Scientist: What are we starting from? First, the target, a NUDIX domain-containing protein from Bacillaceae, possibly one domain of a longer chain: MYVICVQNGKLIVINKNVGRYINRYDLPRVSLEDRESLAVALKREFLVETGFNVEIIKNIGITEFMLATDWRGLTDVHHVAVFYLVKQISGGLIVPEQFEGQDSLGAVWVSEKEISSGKASPLVLKAFEWIKTNGLGLEGNYYSKWKVVKSEKE

Colleague: And the binder, a 92-residue minibinder: ENPLTPTIVRIKANITGDYATVTIIFELNVKSISSLTREDKLDLAELAEVVSRAVKRDFFGSNSKRSVDYDLDIFPKDGKVYLLIDPDIYRR

A model of the two together, with the target as the first chain:
């Protein structure tokens, strides 16, 4: 599940260091620990990844991204994502601790003008689209030529 | 056929010290991806959470200080529909 945090027309994103969205901006996501409610897990994880204390505003819902790519030998993958809207209460951007399994190199504010499918995941693009449509439901997007950005040689 | 009847068809794990990656694939009892409702996808998201927590407990025990996150993917293959869950289990 993923988090949308917007202020002054800018979105919080992370620099992704693994997976099909490697070397792109992606949305912060929530990791789970034992005996945690969703609200506790989201607030804890967002603080760790960004330095922000946040209030959960609502569950926006679920959507999917149809990726026509040769990802893991699969050609028609539907990436399913659940989205939450939050607002920043306090705090400021930090450099998160790096450890094995940490998927973020850090959080930054970005505007939509800085974003394209080559620089950002479909989730970031959908977040800006959703914000502009003022909370109308999320609809699936089709990406007919999704390319994974390889790190060191690209 | 309803409800969805997810059946495990593949599990693969790679464990390195305090980090594990797991791939779990389920076959779904549905005719096509287009037949999945929004409610069905929410139910699959809940399943993914339950399965990912169970995988963490199975590999590292209950009440560990480890976190798990996961990707949730649905894909068609050979006239069947599959659910893919990728739990990553790590320590902060």
């Amino acid at each position: 599940m993923y988090v949308i945090c917007v202020q002054n027309g800018k979105l919080i994103v992370i620099n992704k260091n693994v997976g099909r969205y490697i070397n792109r901006y992606d949305l912060p996501r929530v990791s789970l620990e034992d005996r945690e409610s969703l609200a506790v897990a989201l607030k804890r994880e967002f603080l760790v990844e960004t330095g922000f204390n946040v209030e959960i505003i609502k569950n926006i819902g679920i959507t999917e991204f149809m990726l026509a790519t040769d990802w893991r030998g699969l050609t028609d993958v539907h990436h399913v994502a659940v989205f939450y809207l939050v607002k920043q209460i306090s705090g400021g951007l930090i450099v998160p601790e790096q450890f094995e399994g940490q998927d973020s190199l850090g959080a930054v504010w970005v505007s939509e003008k800085e974003i394209s499918s080559g620089k950002a995941s479909p989730l970031v693009l959908k977040a800006f689209e959703w914000i502009k449509t003022n909370g109308l439901g999320l609809e699936g997007n089709y990406y007919s030529k999704w390319k994974v950005v390889k790190s060191e040689k690209e | 056929e309803n409800p969805l009847t997810p059946t495990i068809v593949r599990i693969k794990a790679n464990i390195t010290g305090d980090y594990a990656t797991v791939t779990i694939i389920f076959e779904l009892n549905v005719k096509s991806i287009s037949s999945l409702t929004r409610e069905d996808k929410l139910d699959l998201a809940e399943l993914a959470e339950v399965v990912s927590r169970a995988v963490k407990r199975d590999f590292f025990g209950s009440n560990s200080k480890r976190s798990v996150d996961y990707d949730l993917d649905i894909f068609p293959k050979d006239g069947k529909v599959y659910l893919l869950i990728d739990p990553d289990i790590y320590r902060r």

Scientist: Where do they meet?

Colleague: The binder's helix 1 lies over the target's I62 and L32, with K41 paired to E64 and K56 to D34. Its strand 3 runs alongside the target strand holding H78 and V80, while aspartates on that strand face the target's R20 and R29. Y19, Y90 and R92 reach the loop around F99 and E100. All of this is computed, not measured: structures come from a prediction model, and each change is judged by how well that model rates the interface. A candidate predicted to do better becomes the reference; otherwise the reference stays.

Scientist: Take D69S/F75Y, both on strand 3. Is it a gain-of-affinity substitution?

Colleague: No, predicted affinity drops plainly, so the reference stays. D69 has a salt bridge with the target's R29; S69 keeps only a hydrogen bond to it. Y75 still touches L74 and adds V77. Losing the charge pair may outweigh that extra contact, though the two changes aren't separated.

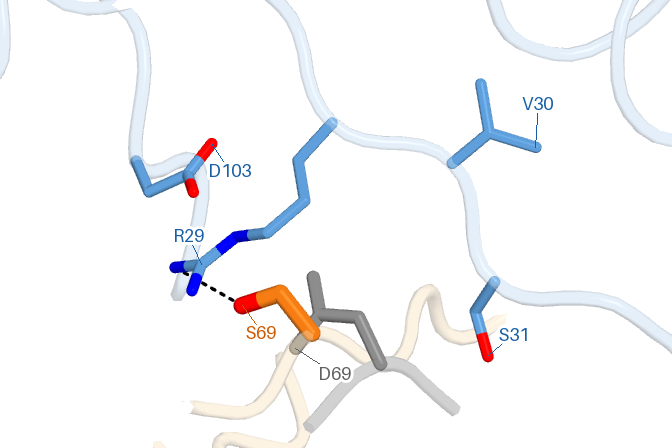
D69S close-up with the target's R29, V30, S31 and D103: old side chain gray, new one orange, target residues blue. Throughout, dashed lines are the polar contacts of just the one model drawn; the text counts only contacts that most of the models share.

Scientist: With S62D/D73S, does the binder become less sticky toward the target? S62 is in a loop near the target's D34, and D73 is on strand 3.

Colleague: Yes, far less sticky by prediction, and neither change is kept. D73 pairs with the target's R20 and rests against V77. With the candidate, the model can't place the binder with confidence, so new contacts can't be read. Serine has no charge to offer R20, and D62 would put a negative charge near D34; either could contribute.

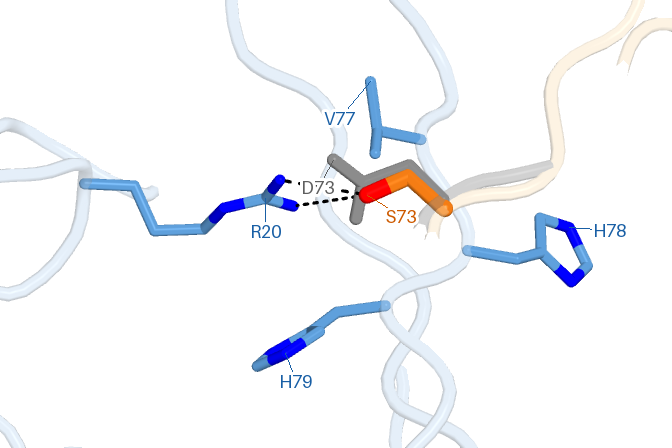
D73S close-up with the target's R20, V77, H78 and H79.

Scientist: How is binding affected by L42W/L72V, one change on helix 1 and one on strand 3?

Colleague: Positively, the model expects, and plainly so; both changes carry forward. L42 touches only the target's I62, whereas W42 covers N59, G61, I62 and V82. V72 keeps its predecessor's backbone pairing and side-chain contact with V80. The broad aromatic surface of tryptophan is the likelier source of the gain, but the pair was tried together.

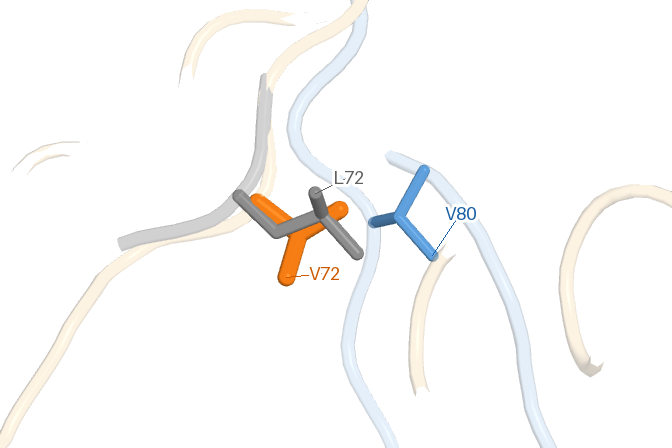
L72V close-up with the target's V80.

Scientist: Does the K56H/I74Q variant bind less or more avidly than the reference? K56 is on helix 1, I74 on strand 3.

Colleague: Much less avidly, according to the prediction, so the reference holds. K56 has its salt bridge with the target's D34; I74 pairs through its backbone with H78 and rests its side chain on V80. No trustworthy placement remains. Glutamine is a polar substitute for a greasy side chain, a plausible problem against V80, but histidine's share is unknown.

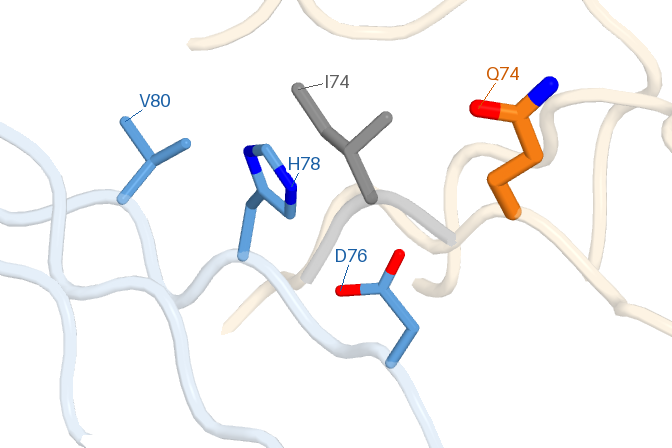
I74Q close-up with the target's D76, H78 and V80, the variant laid onto the earlier design's pose.

Scientist: Is A45L/D73G a gain-of-affinity substitution? A45 sits on helix 1, close to the target's I62 and V82.

Colleague: No, it sharply reduces predicted affinity and is dropped. The binding pose again becomes uncertain. Glycine, like serine before it, cannot replace D73's charge opposite the target's R20. L45 is also bulkier than the alanine it replaces, so the blame can't be assigned to one change.

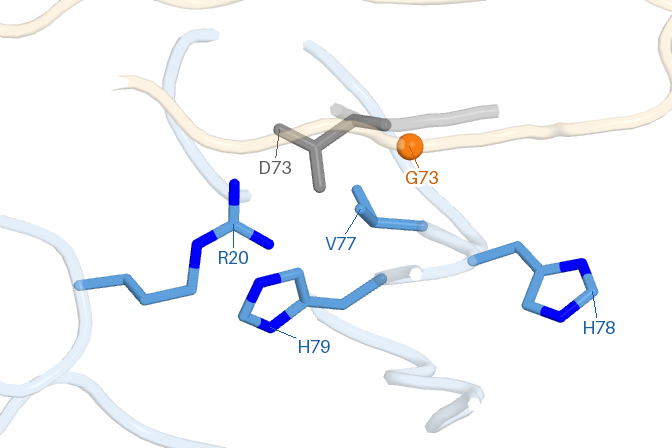
D73G close-up with the target's R20, V77, H78 and H79.

Scientist: And Y19T/K56L: does the binder become less sticky? Y19 is on strand 2, K56 on helix 1.

Colleague: Yes, much less sticky in the model, and the reference is unchanged. Y19 lies against the target's E100 and G101, while K56 pairs with D34. The candidate has no dependable pose. Threonine lacks tyrosine's aromatic surface, and leucine gives up the lysine's charge; this candidate alone can't say which matters.

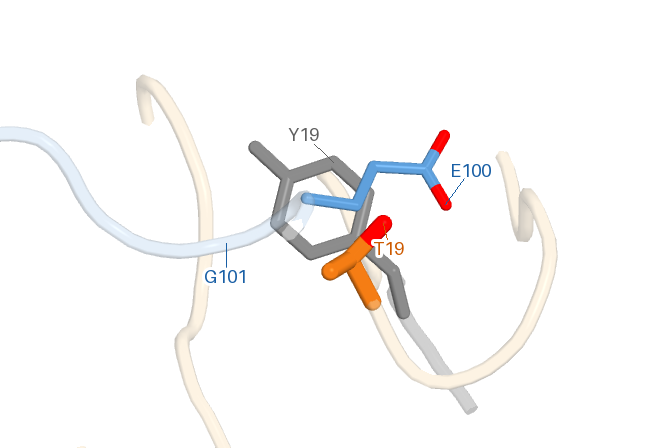
Y19T close-up with the target's E100 and G101.

Scientist: How's binding affected by S67Y/D86W, on strand 3 and in a loop?

Colleague: Negatively, and by a wide margin in the prediction, so neither stays. S67 has a hydrogen bond to the target's E33; Y67 touches S31 instead. W86 gains contact with W71, R72 and L74 but gives up D86's salt bridge with R72. T23's bond to R72 and N63's bonds to D34 and R35 vanish too. The added bulk may disturb neighboring polar contacts.

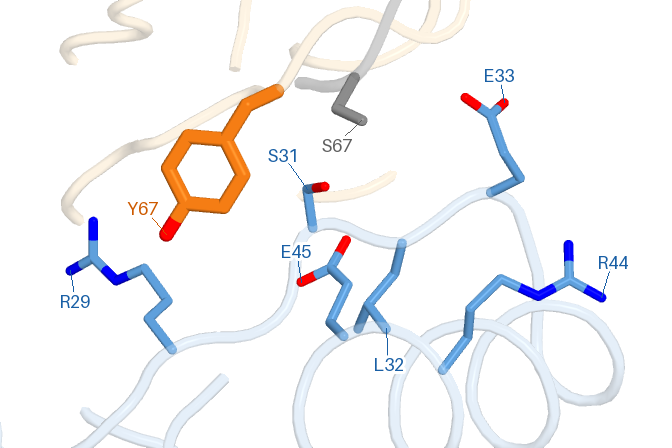
S67Y close-up with the target's R29, S31, L32, E33, R44 and E45.

Scientist: Does the T5N/Y90R variant bind less or more avidly than the reference? T5 is in a loop, Y90 on strand 5.

Colleague: Less avidly, the model predicts, by a plain margin; the reference remains. Position 5 has no steady target contact before or after. Y90 has a hydrogen bond to the target's S31 and lies on F99, and R90 retains neither. Losing that aromatic contact is the more likely cause.

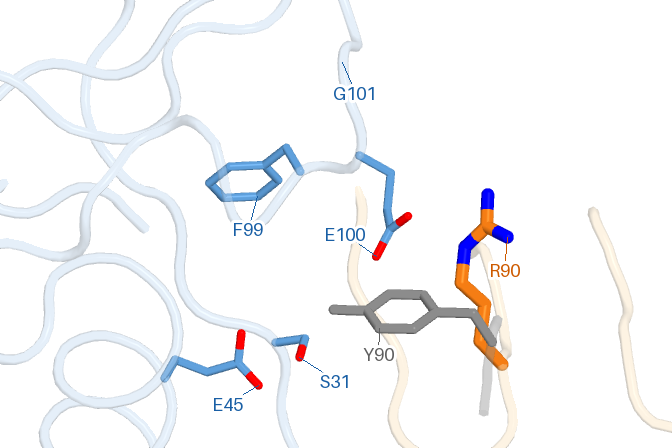
Y90R close-up with the target's S31, E45, F99, E100 and G101.

Scientist: Is R66D/R92I, both in loops, a gain-of-affinity substitution?

Colleague: No, predicted affinity falls steeply, and the candidate is set aside. R92 pairs with the target's E45 and covers V48 and F99; I92 holds on to none of them. R66 is only near L32 and E33, and D66 has no lasting contact. K56 also loses its salt bridge with D34. Removing two positive charges near acidic target residues probably hurts, without showing which matters more.

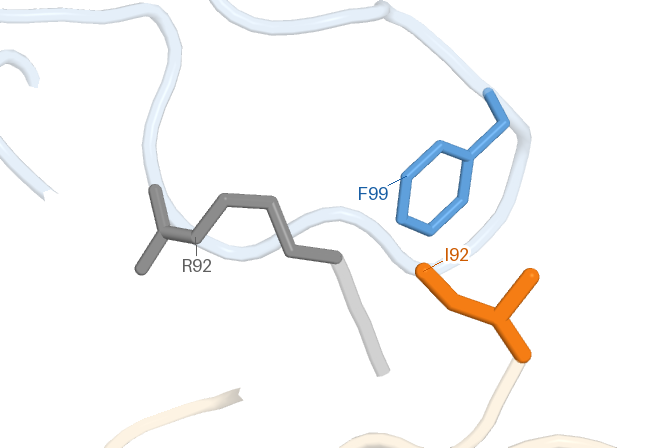
R92I close-up with the target's F99, the old binder laid onto the new pose.

Scientist: K56L returns, now as T16E/K56L. T16 is on strand 1, near the target's E100. Does the binder become less sticky?

Colleague: No, it becomes plainly stickier by prediction, and both changes join the reference. L56 gives up the salt bridge but lies against the target's E33 and D34, and the binder's R57 now pairs with D34. That may make up for the lost lysine. E16 sits near E100 with the same charge, so its benefit isn't evident. Since K56L is tolerated here, Y19T becomes the main suspect in the earlier failure.

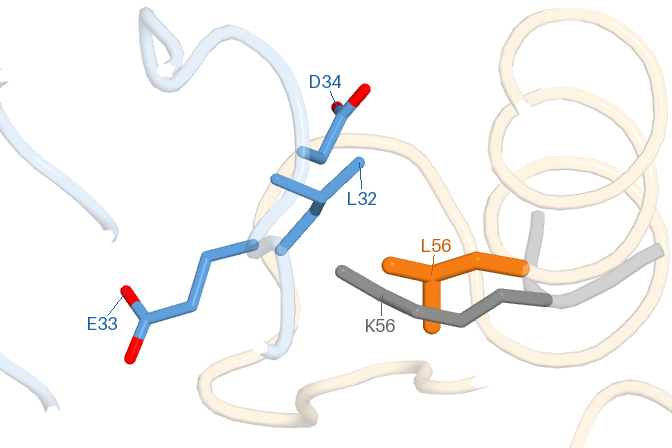
K56L close-up with the target's L32, E33 and D34.

Scientist: How is binding affected by V72L/P76S, both on strand 3?

Colleague: Negatively, to a plain degree in the model, so V72 and P76 stay. L72 keeps the backbone pairing and contact with the target's V80, so its listed contacts explain nothing. S76 has much less contact with D76 than the proline, and D71 loses a hydrogen bond to Y2. Those losses may account for the drop.

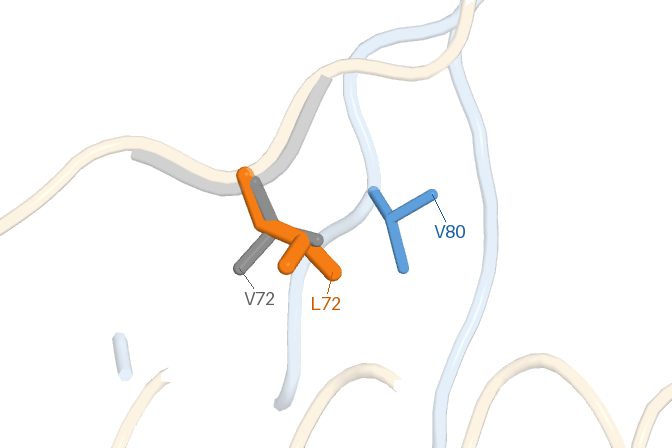
V72L close-up with the target's V80.

Scientist: Does I33H/D69T bind less or more avidly than the reference? I33 is a loop residue beside the target's H78.

Colleague: Far less avidly, as modelled, and the reference stands. The model loses confidence in where the binder sits. Threonine, like serine at this position, lacks the negative charge D69 presents to the target's R29. Histidine is also more polar than isoleucine, so both changes remain suspects.

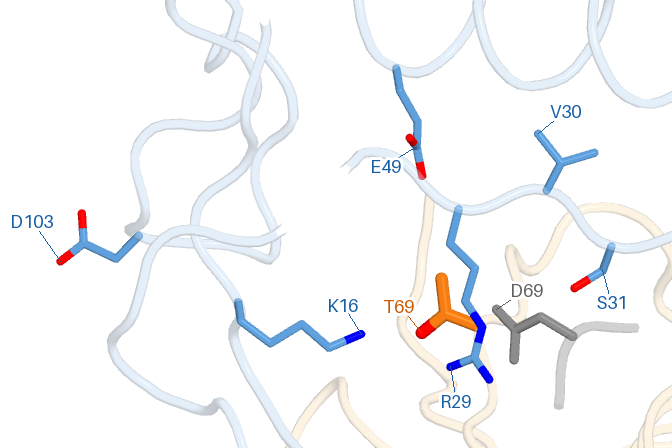
D69T close-up with the target's K16, R29, V30, S31, E49 and D103.

Scientist: Is G61R/I74N a gain-of-affinity substitution? G61 is in a loop, just within reach of the target's D34.

Colleague: No, it greatly reduces predicted affinity and is discarded. There is no reliable pose to examine. Asparagine, like glutamine, puts a polar group where I74 meets the target's V80, which probably suits that spot poorly. The effect of the large, charged R61 is not isolated.

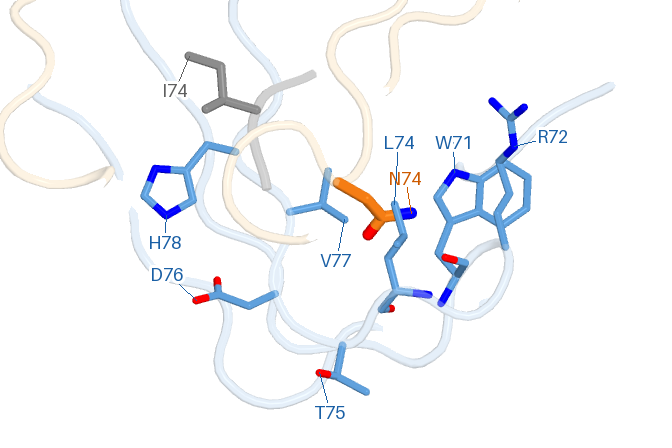
I74N close-up with the target's W71, R72, L74, T75, D76, V77 and H78, the variant laid onto the earlier design's pose.

Scientist: With I33A/D73Q, does the binder become less sticky?

Colleague: Yes, much less so in the prediction, and the reference is kept. The docking is again unresolved. Glutamine is polar but uncharged, so it can't form D73's salt bridge with the target's R20. A33 also offers less surface to H78 than isoleucine. Either loss could contribute.

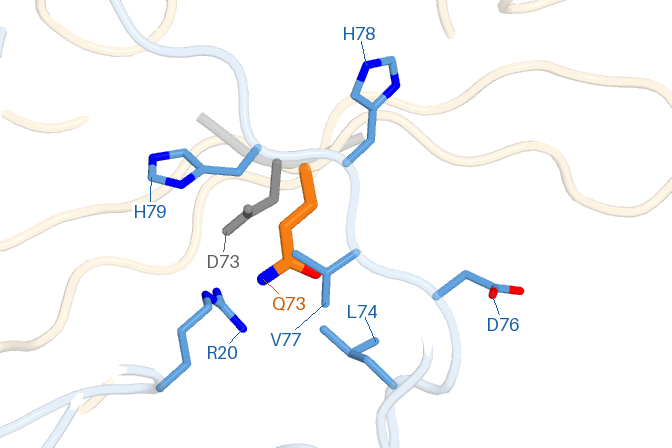
D73Q close-up with the target's R20, L74, D76, V77, H78 and H79.

Scientist: How's binding affected by I74Y/R91Y? R91 is in a loop, at the edge of the target's F99.

Colleague: Very negatively, the model suggests, so I74 and R91 remain. No credible pose emerges. Tyrosine is larger than isoleucine and carries a hydroxyl, so it may fit poorly beside the target's V80. The change at R91 clouds the reading.

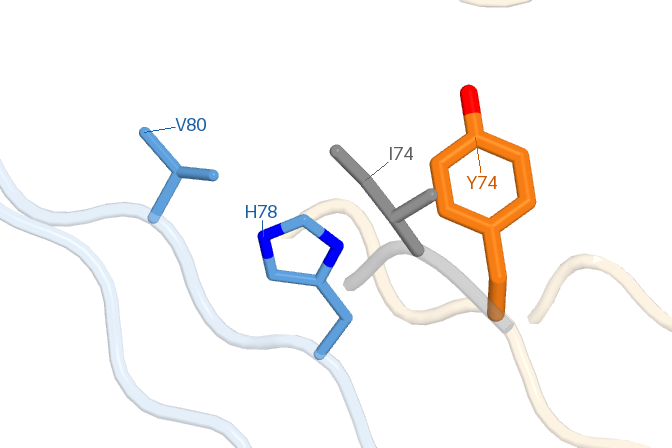
I74Y close-up with the target's H78 and V80.

Scientist: Does K41L/V50A, both on helix 1, bind less or more avidly than the reference?

Colleague: More avidly, by a plain margin in the prediction, and both changes are adopted. K41's salt bridge with the target's E64 goes, but L41 touches I62, E64 and V80. R38 also gains a hydrogen bond to the backbone of L136 and contact with L138. Greasy contact with I62 and V80 may be worth more than the charge pair. Position 50 has no steady target contact either way, so its role is unclear.

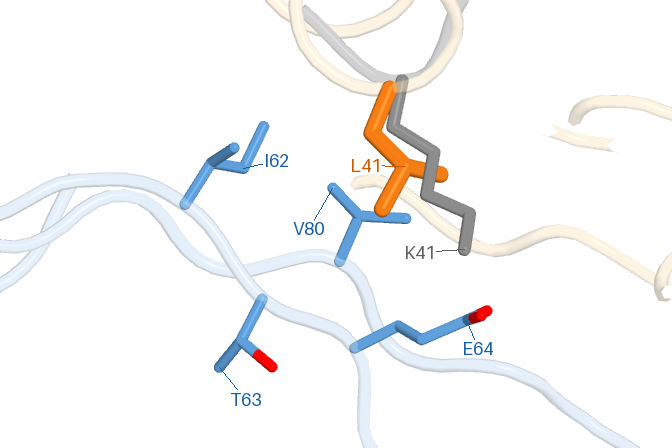
K41L close-up with the target's I62, T63, E64 and V80.

Scientist: Is L41E/D86P a gain-of-affinity substitution?

Colleague: No, predicted affinity collapses, and L41 and D86 stay. The binder has no well-defined position. E41 would bring a negative charge toward the target's E64 in place of greasy contact, and P86 cannot keep D86's salt bridge with R72. Both are plausible causes.

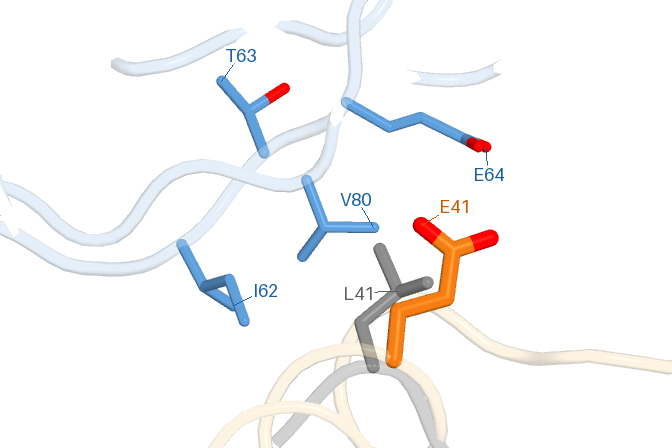
L41E close-up with the target's I62, T63, E64 and V80, the variant laid onto the earlier design's pose.

Scientist: With W42F/V72L, on helix 1 and strand 3, does the binder become less sticky?

Colleague: Yes, plainly less sticky by prediction, so W42 and V72 stay. F42 still meets the target's G61 and I62 but loses N59 and V82, as its smaller ring might suggest. L72 again matches valine's listed contacts, so those don't show whether it contributes.

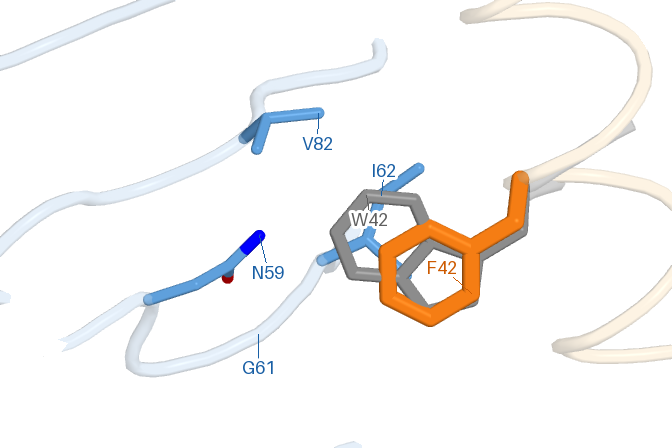
W42F close-up with the target's N59, G61, I62 and V82.

Scientist: Which design is best overall, then?

Colleague: The reference after K41L/V50A. It carries T16E, K41L, L42W, V50A, K56L and L72V, and is predicted to be far better than the start, with a confident interface. Whether it truly binds is unknown. Its sequence: ENPLTPTIVRIKANIEGDYATVTIIFELNVKSISSLTREDLWDLAELAEAVSRAVLRDFFGSNSKRSVDYDVDIFPKDGKVYLLIDPDIYRR

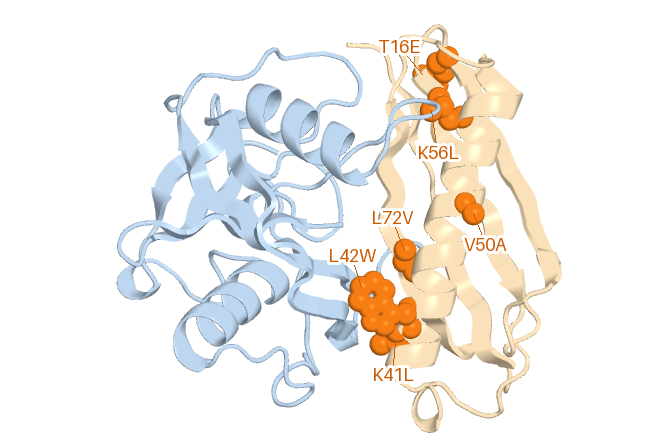
The whole final complex, target pale blue and binder pale orange, with side chains that differ from the start as orange spheres.

Scientist: So what does this target want from a binder?

Colleague: On helix 1, the predictions favor greasy side chains over the target's I62, V80 and V82: tryptophan at 42, leucine at 41. They also favor leucine at 56 with R57 nearby to pair with D34, although each gain came with a second change.

On strand 3, they favor keeping aspartate at 69 and 73, facing the target's R29 and R20. Every uncharged replacement tried there did worse, always with a partner change. Isoleucine at 74 looks best left alone, since glutamine, asparagine and tyrosine all accompanied large losses. Valine at 72 is the safer choice over leucine, though the contacts don't say why.

Around the edge, the predictions favor aromatic Y19 and Y90 by the E100 and F99 loop, R92 over F99, and D86 opposite R72. What to avoid is uncharged residues in place of those aspartates, polar ones at 74, and a negative charge at 41 near E64. Paired changes leave the size of each effect uncertain.